# Side-chain swaps in a minibinder against a Magasanikbacteria RNA-binding protein

The starting design is a helical minibinder of 94 residues, modelled against an RNA-binding protein from Candidatus Magasanikbacteria. All structures and binding effects here come from computation, not measurement.

Target: MPLSFLGDTLKNRIAAQTPLKKQLQASRIVECAKELLLEMFGKEQERNIAALFLKNRTLTISCANSAVAQEVRLRQQEIVNGVNAKIGKNEVDRIRYLL

Starting binder: SMLREIMRDVIKALKEGRMSEATRLFLLLPSLGFSIEDVIKEFARQAKEEGFSEQDASFLLAQLVGAYVQSEDLDEETAMRLLEMAREAVKEAN

Here is the predicted structure of the unmutated complex.
């Protein structure tokens, strides 16, 4: 049985799994961000701030009003650092907030 | 219709503060073959009927669409277009 057949089969399985692994990791990062936002902003703001998704190392956060959006803007680095610390890896570079 | 029935359960879960259940039911609809555009429009219609403010409906729908974006692994450009569509649908319903 030629080694090239085995090598090609293994390579194809790895390539097929890499996008799924990245998607699952991004979903876990968003869940960590939700936990961090609850810790940072408190239960009273739980209905006013929500992590939505992570794409291109940018975490998109929805804000229910301008006061929350201003707080997110001012604390962007704290959010980035907090999420990365919670993950244990440097996966988030920046925040996008939406009002 | 099935879209309207399931969406009624989404809205009920949201009124009861059960975000995880609302999200699960919302994501069920595209998996059953409904277009995300129709799902968004039906959410906006029912949220208005059930007394959600425009701001609250927009915030909740953004979270549900965000979950859809993540579950479908949509690219950033498409995600932003869907979020804008969601905002427009809520605005138009009000």
């Amino acid at each position: 049985m030629p080694l090239s057949f085995l090598g090609d089969t293994l390579k194809n399985r790895i390539a097929a799994q890499t996008p799924l692994k990245k998607q699952l990791q991004a979903s876990r990062i968003v869940e960590c961000a939700k936990e961090l936002l609850l810790e940072m902003f408190g239960k009273e703001q739980e209905r006013n701030i929500a992590a939505l998704f992570l794409k291109n190392r940018t975490l998109t956060i929805s804000c229910a009003n301008s006061a929350v959006a201003q707080e997110v803007r001012l604390r962007q680095q704290e959010i980035v650092n907090g999420v990365n610390a919670k993950i244990g890896k440097n996966e988030v570079d920046r925040i996008r907030y939406l009002l | 219709s099935m879209l309207r029935e399931i969406m009624r359960d989404v809205i009920k879960a949201l009124k009861e503060g059960r975000m995880s259940e609302a999200t699960r039911l919302f994501l069920l609809l595209p998996s059953l073959g409904f277009s995300i555009e129709d799902v968004i429009k039906e959410f906006a219609r029912q949220a208005k009927e059930e007394g959600f403010s425009e701001q609250d409906a927009s915030f909740l729908l953004a979270q549900l669409v965000g979950a859809y974006v993540q579950s479908e692994d949509l690219d950033e450009e498409t995600a932003m277009r869907l979020l804008e569509m969601a905002r427009e649908a809520v605005k138009e319903a009000n």

The binder rests helices 4 and 5 mainly against the target's strands. On helix 4, Phe59 lies against target residues Arg47 to Ala50 and Ser62, while Gln70 and Ser71 reach the target's Gln23. Binder residues Val69, Ala79 and Leu83 gather around the target's Phe53. Asp73, in the binder's connecting loop, forms a salt bridge with target Lys55, and Glu76 on helix 5 forms one with target Arg96.

Each mutant is made from, and compared with, the best design so far, called the parent.

## p.Phe59Ile

The p.Phe59Ile mutant is predicted to bind about as well as the parent. Isoleucine keeps the packing on target Asn48, Ile49 and Ser62, and trades Arg47 and Ala50 for Cys63 and Ala64. A branched hydrophobic side chain can apparently stand in for the ring. The parent stays.

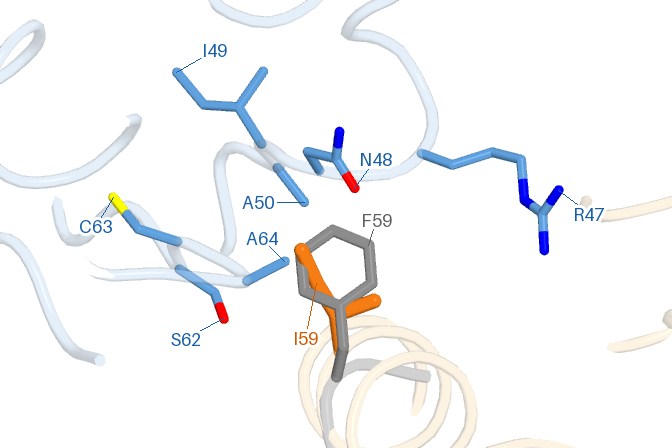
The p.Phe59Ile swap, with the old side chain gray, the new one orange, and target Arg47 to Ala50 and Ser62 to Ala64 blue. In every panel, a dashed line is a polar contact in that particular model; the description keeps to bonds found in a majority of the models.

## p.Gln70His

After p.Gln70His, predicted affinity is about the same. Histidine leaves target Ala26, Phe53 and the Leu54 backbone and hydrogen-bonds to Ser27, while the backbone bond to Gln23 persists. The exchange seems even, and the swap is not kept.

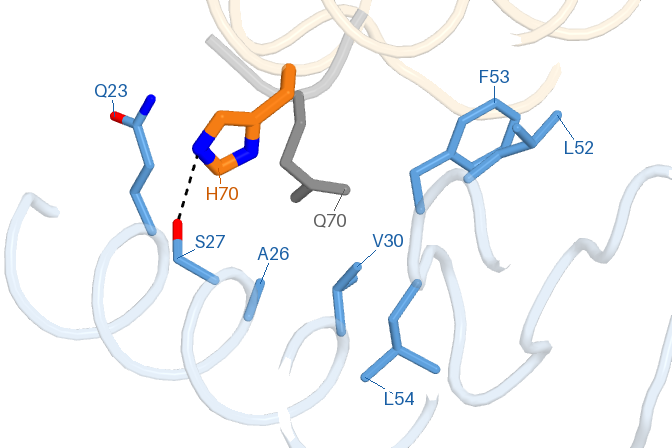
The p.Gln70His swap with target Gln23, Ser27, Phe53 and Leu54.

## p.Gln63Asp and p.Ser71Pro

Together, p.Gln63Asp and p.Ser71Pro are predicted to be highly detrimental to binding. Gln63 rested on target Ala50, which aspartate only grazes. Pro71 trades serine's backbone hydrogen bond to target Gln23 for packing there and a backbone bond to Lys55. The binder shifts, losing Asp73's salt bridge to target Lys55 and Gln70's bond to target Leu54.

Proline lacks an amide hydrogen and may distort the end of helix 4, but neither swap is tested alone. Both are dropped.

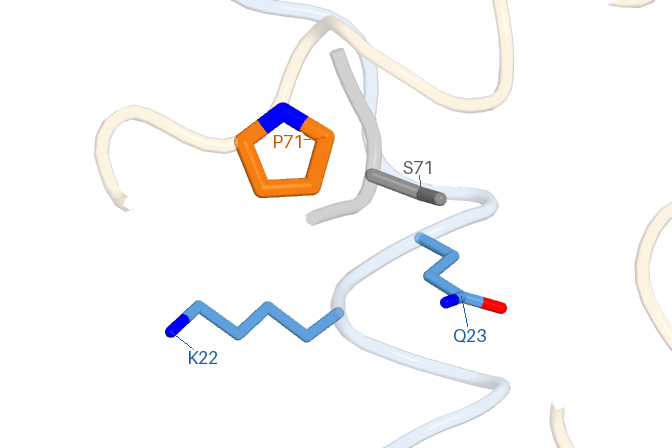
The p.Ser71Pro swap near target Lys22 and Gln23, with the old binder laid onto the new pose.

## p.Leu83Phe

Versus the parent, p.Leu83Phe binds about equally well in the model. Phenylalanine keeps leucine's contacts with target Leu52 and Phe53 and adds Leu98, while binder Met80 moves from Leu98 to Phe53. Packing seems merely redistributed, and Leu83 stays.

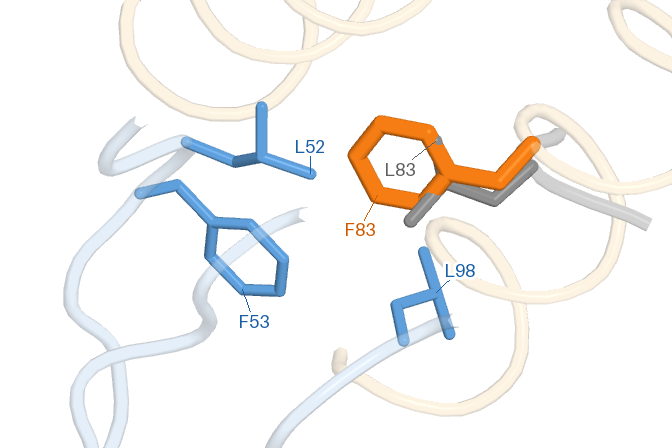
The p.Leu83Phe swap with target Leu52, Phe53 and Leu98.

## p.Ser71Tyr

Against the parent, p.Ser71Tyr likely ties on predicted binding. Serine's backbone hydrogen bond to target Gln23 gives way to a glancing contact. The large ring finds little to lie against, and the lost bond appears dispensable. The parent is unchanged.

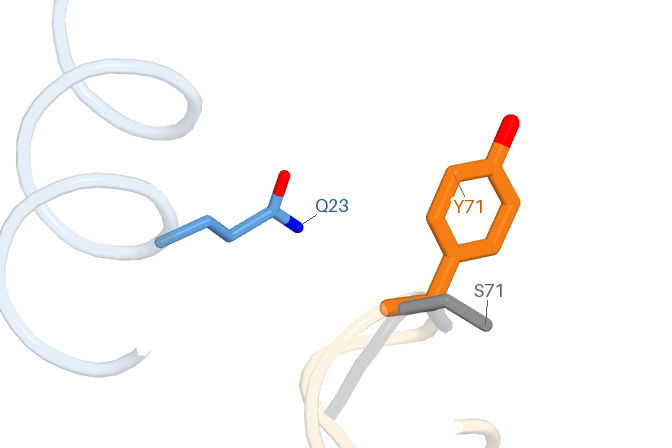
The p.Ser71Tyr swap beside target Gln23.

## p.Met80Leu

The p.Met80Leu mutant is predicted to be a stronger binder than the parent. Methionine lay against target Arg96 and Leu98. Leucine keeps only Arg96, and binder Gln70 loses its bond to the target's Leu54 backbone, so the contacts do not explain the gain. Leucine suits helices and has less flexibility to lose on binding, which may help. This mutant becomes the parent.

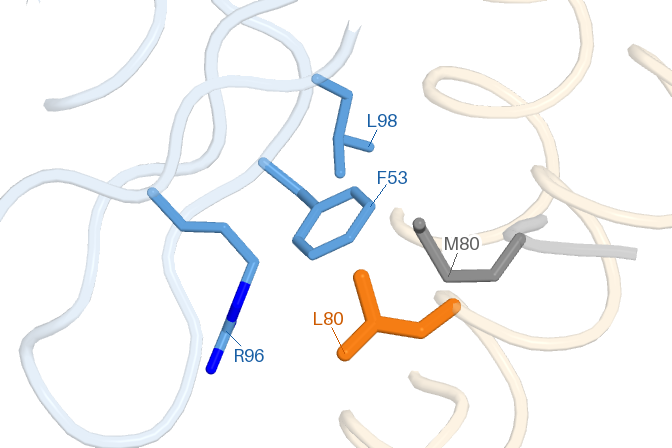
The p.Met80Leu swap with target Phe53, Arg96 and Leu98.

## p.Ser58Arg

After p.Ser58Arg, computed affinity for the target is higher. Serine made no lasting contact, whereas arginine hydrogen-bonds to the backbone of target Ala64. Its length plausibly lets helix 4 engage a loop that serine could not reach. Arg58 is carried forward with Leu80.

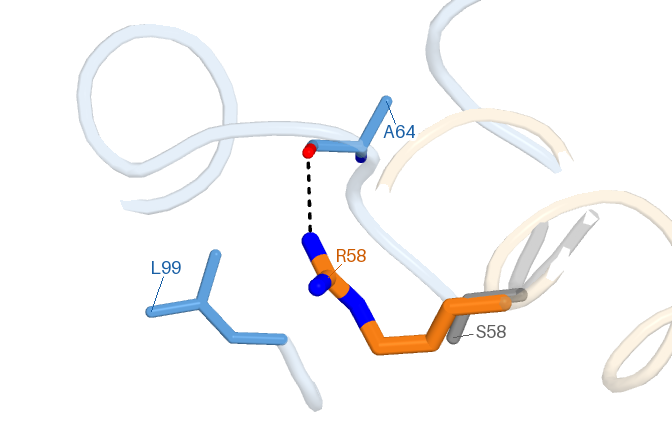
The p.Ser58Arg swap with target Ala64 and Leu99.

## p.Glu76Met

Applied to this parent, p.Glu76Met is predicted to harm binding. Glutamate's salt bridge to target Arg96 and hydrogen bond to Asn56 disappear, leaving methionine against Phe53, Lys55 and Thr58. Binder Arg58 also loses its bond to target Ala64. Nonpolar packing seems a poor substitute for an acid in this basic patch, and Glu76 stays.

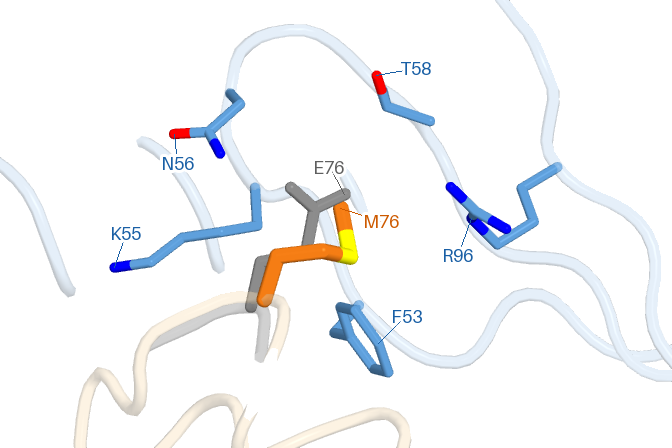
The p.Glu76Met swap with target Phe53, Lys55, Asn56, Thr58 and Arg96.

## p.Phe59Arg

Compared with the parent, p.Phe59Arg is expected to bind far worse. Phenylalanine's broad packing shrinks to target Arg47 alone, where the new arginine bonds to the backbone but brings like charges together. Binder Asp56 gains a salt bridge to Arg47, while Arg58 loses its bond to target Ala64. Lost packing and repulsion probably dominate, and the swap is discarded.

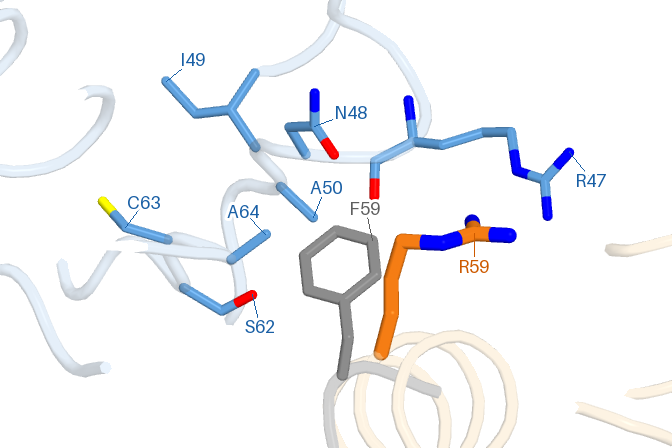
The p.Phe59Arg swap with target Arg47 to Ala50 and Ser62 to Ala64.

## p.Val69Met and p.Asp73Leu

The mutant with p.Val69Met and p.Asp73Leu likely loses heavily to the parent on predicted binding. Methionine sits on target Phe53 as valine did. Leucine still meets target Gln23 but cannot form aspartate's salt bridge with Lys55. Binder Gln55 also replaces Arg58 in bonding to target Ala64. The missing charge pair is a plausible cause, although the swaps are not separated. Neither is kept.

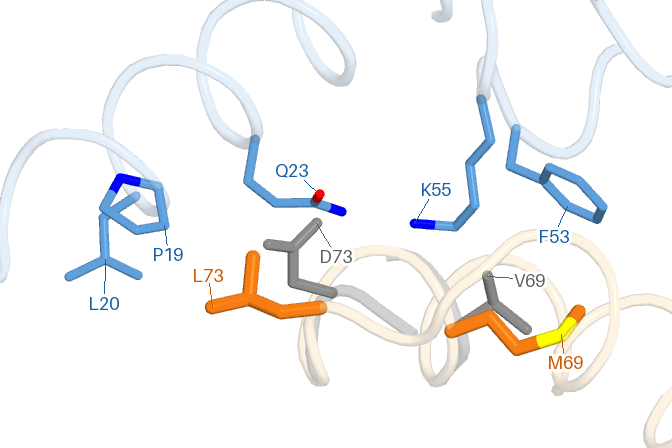
The p.Val69Met and p.Asp73Leu swaps with target Gln23, Phe53 and Lys55.

## p.Phe59His and p.Glu72Ala

The mutant combining p.Phe59His and p.Glu72Ala is modelled as a stronger binder than the parent. Histidine retains much of phenylalanine's packing, lying against target Asn48, Ile49 and Ser62 to Ala64, and adds hydrogen bonds to Ser62 and the Arg47 backbone. A ring with polar nitrogens seems well matched to this partly polar surface.

Binder position 72 makes no lasting target contact before or after, but this mutant alone cannot divide the credit. Both swaps enter the parent.

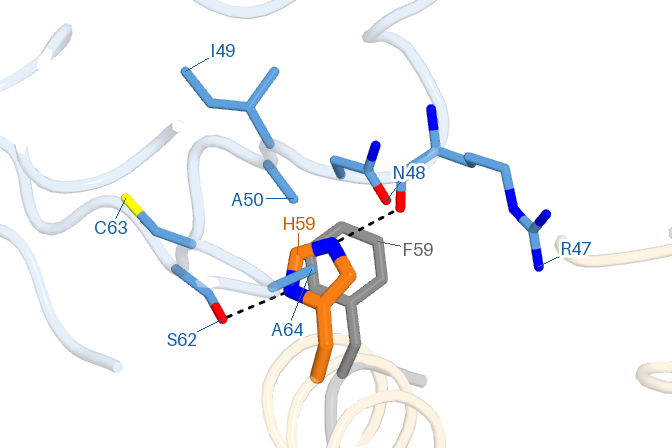
The p.Phe59His swap with target Arg47 to Ala50 and Ser62 to Ala64.

## p.Leu74Ile

After p.Leu74Ile, modelled affinity is essentially unchanged. Either loop residue hydrogen-bonds to target Lys55 through its backbone, which may be why the change in side-chain branching matters little. Leu74 stays.

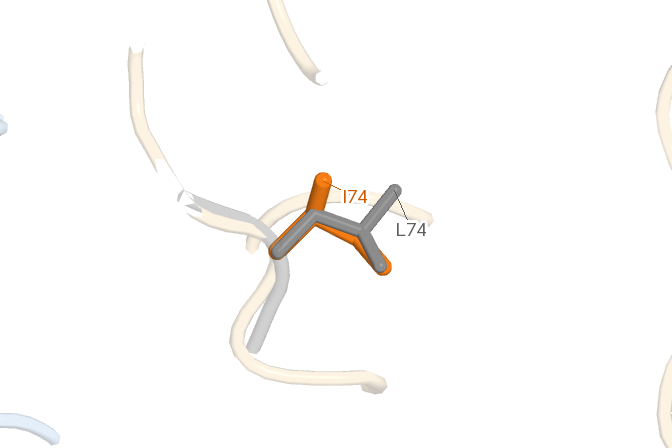
The p.Leu74Ile swap, with no target residue near enough to be drawn.

## p.His59Phe

The reversal p.His59Phe is predicted to be detrimental to binding. Phenylalanine covers much the same patch but cannot make histidine's hydrogen bonds to target Arg47 and Ser62. Because binder Ala72 remains in place, this comparison isolates position 59 and shows that histidine itself contributes in the model. His59 stays.

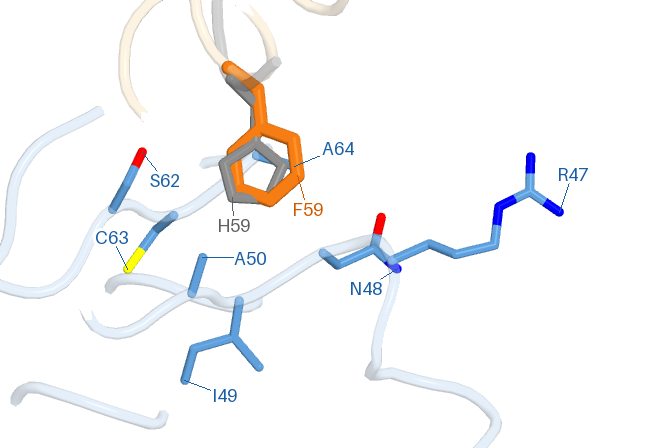
The p.His59Phe swap with target Arg47 to Ala50 and Ser62 to Ala64.

## p.His59Ser and p.Ala62Ser

With p.His59Ser and p.Ala62Ser, the design is computed to bind far worse than the parent. Ser59 keeps the bond to the target's Arg47 backbone but loses the ring's packing and its bond to target Ser62. The binder's own new Ser62 settles against target Leu52, which alanine only brushed, and several other contacts rearrange. A small polar residue at 59 probably covers too little surface, though the second swap may share the blame. Both are dropped.

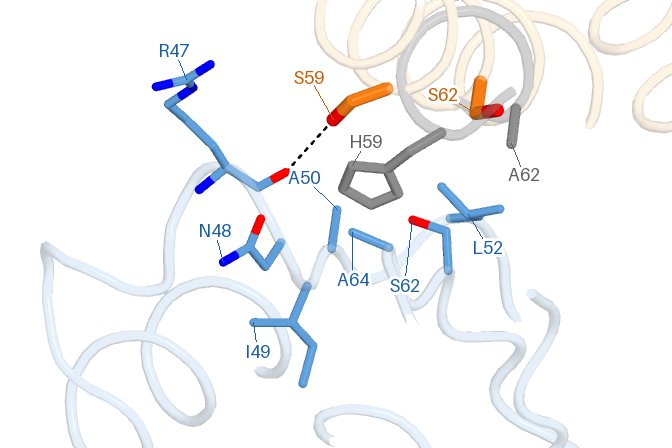
The p.His59Ser and p.Ala62Ser swaps with target Arg47, Asn48, Leu52 and Ser62.

## p.Arg58Tyr

Against the parent, p.Arg58Tyr is a likely tie in computed binding. Arginine bonded to the target's Ala64 backbone and lay on Leu99, whereas tyrosine only skims Leu98 and Leu99. The tie cautions against crediting arginine's earlier gain solely to its hydrogen bond, although new packing of binder Gln63 on target Leu52 may compensate. Arg58 stays.

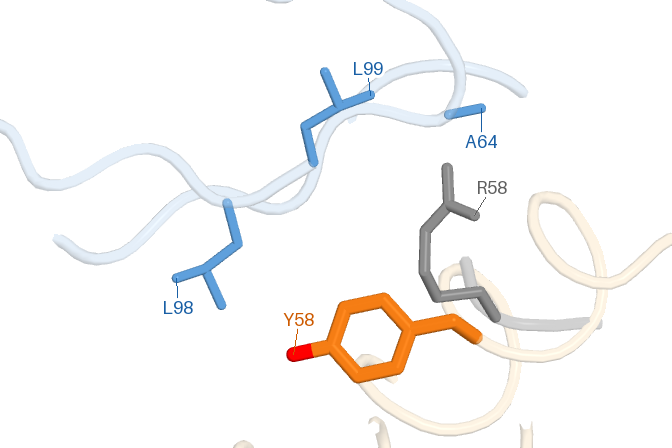
The p.Arg58Tyr swap with target Ala64, Leu98 and Leu99.

## p.Ala62Met

The p.Ala62Met mutant shows no clear difference from the parent in predicted binding. Alanine lightly touches target Leu52 and Ser62, and methionine adds only a similarly faint contact with Leu99. The extra bulk seems tolerated but unused, and is not kept.

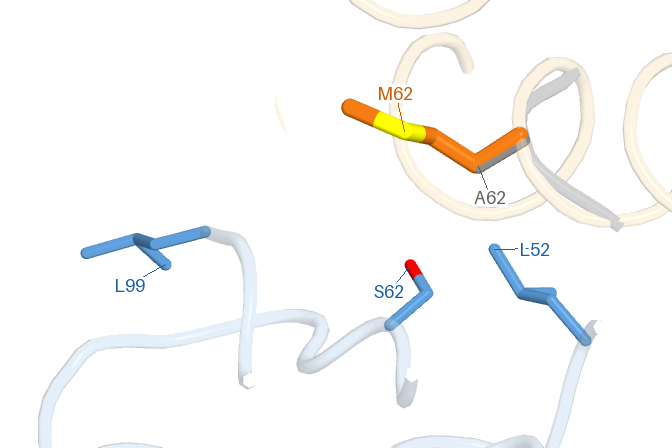
The p.Ala62Met swap with target Leu52, Ser62 and Leu99.

## p.Pro30Leu and p.His59Phe

After p.Pro30Leu and p.His59Phe, expected affinity is lower. Position 30, on binder helix 2, has no persistent target contact with either residue. Phe59 again packs without histidine's hydrogen bonds to target Arg47 and Ser62. That swap was unfavorable alone, so it could account for this result. The parent stands.

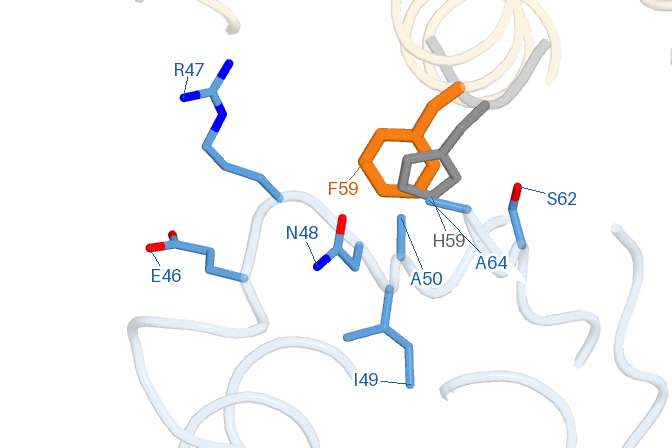
The p.His59Phe swap with target Glu46 to Ala50, Ser62 and Ala64.

## p.Arg87Asn

Applied to the parent, p.Arg87Asn is predicted to be neutral for binding. The shorter asparagine loses arginine's hydrogen bond to the target's Leu99 backbone, while binder Arg58 gains one to the backbone of target Cys63. The lost bond may be minor or offset. Arg87 stays.

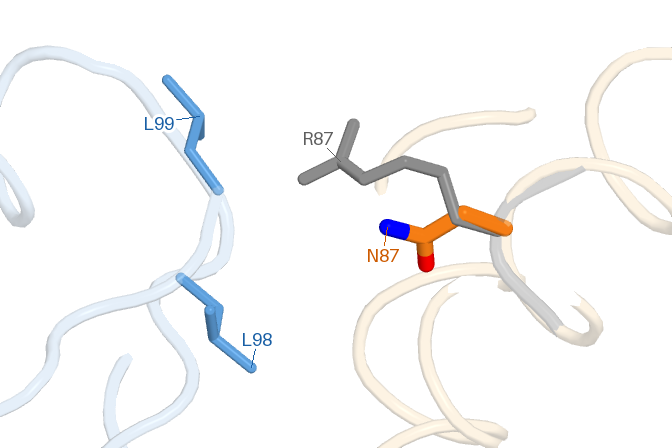
The p.Arg87Asn swap with target Leu98 and Leu99.

## p.Gln70Ala

Versus the parent, p.Gln70Ala is expected to bind about equally well. In this parent, glutamine hydrogen-bonds to the target's Leu52 backbone, whereas alanine bonds through its own backbone to target Gln23. Together with the histidine mutant, this suggests that little depends on the side chain here. The swap is not adopted.

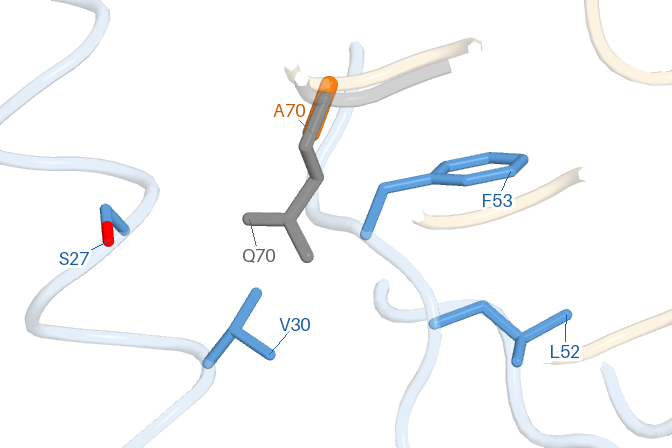
The p.Gln70Ala swap with target Ser27, Val30, Leu52 and Phe53.

## The resulting design and what the target favors

The best design carries p.Ser58Arg, p.Phe59His, p.Glu72Ala and p.Met80Leu. It is predicted to bind far better than the starting design, and its interface is modelled with confidence.

Final binder: SMLREIMRDVIKALKEGRMSEATRLFLLLPSLGFSIEDVIKEFARQAKEEGFSEQDARHLLAQLVGAYVQSADLDEETALRLLEMAREAVKEAN

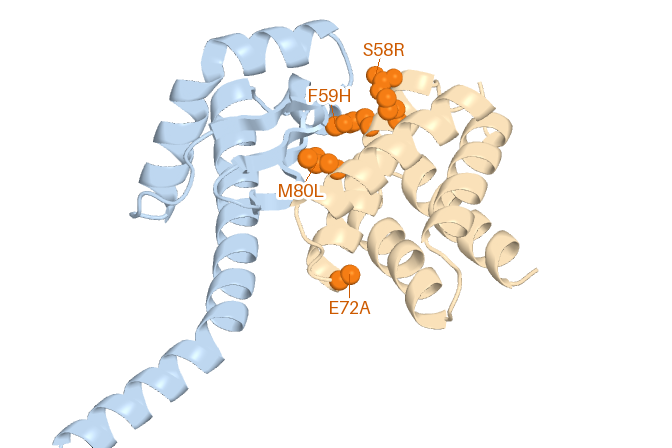
The whole final complex, with the target pale blue, the binder pale orange and the side chains that differ from the start as orange spheres.

At binder position 59, the predictions favor a side chain that both packs and hydrogen-bonds between target Arg47 and Ser62. Histidine does both, while phenylalanine and isoleucine supply only packing. Next door, at 58, they prefer arginine to serine, with tyrosine doing about as well as arginine.

They also appear to favor acids at binder positions 73 and 76, facing target Lys55 and Arg96. The evidence is cleaner for Glu76, which is swapped alone. Nonpolar binder residues Val69, Ala79 and Leu83 cover target Phe53, with phenylalanine tolerated at 83, and leucine is preferred to methionine at nearby position 80.

The single swaps at binder positions 62, 70, 71, 74 and 87 change little, and no separate benefit is established for Ala72. The predictions argue against arginine at 59, beside target Arg47, and against a nonpolar replacement for Glu76. Less certainly, because the swaps come in pairs, they also disfavor shrinking 59 to serine, removing the acid at 73, and combining proline at 71 with aspartate at 63.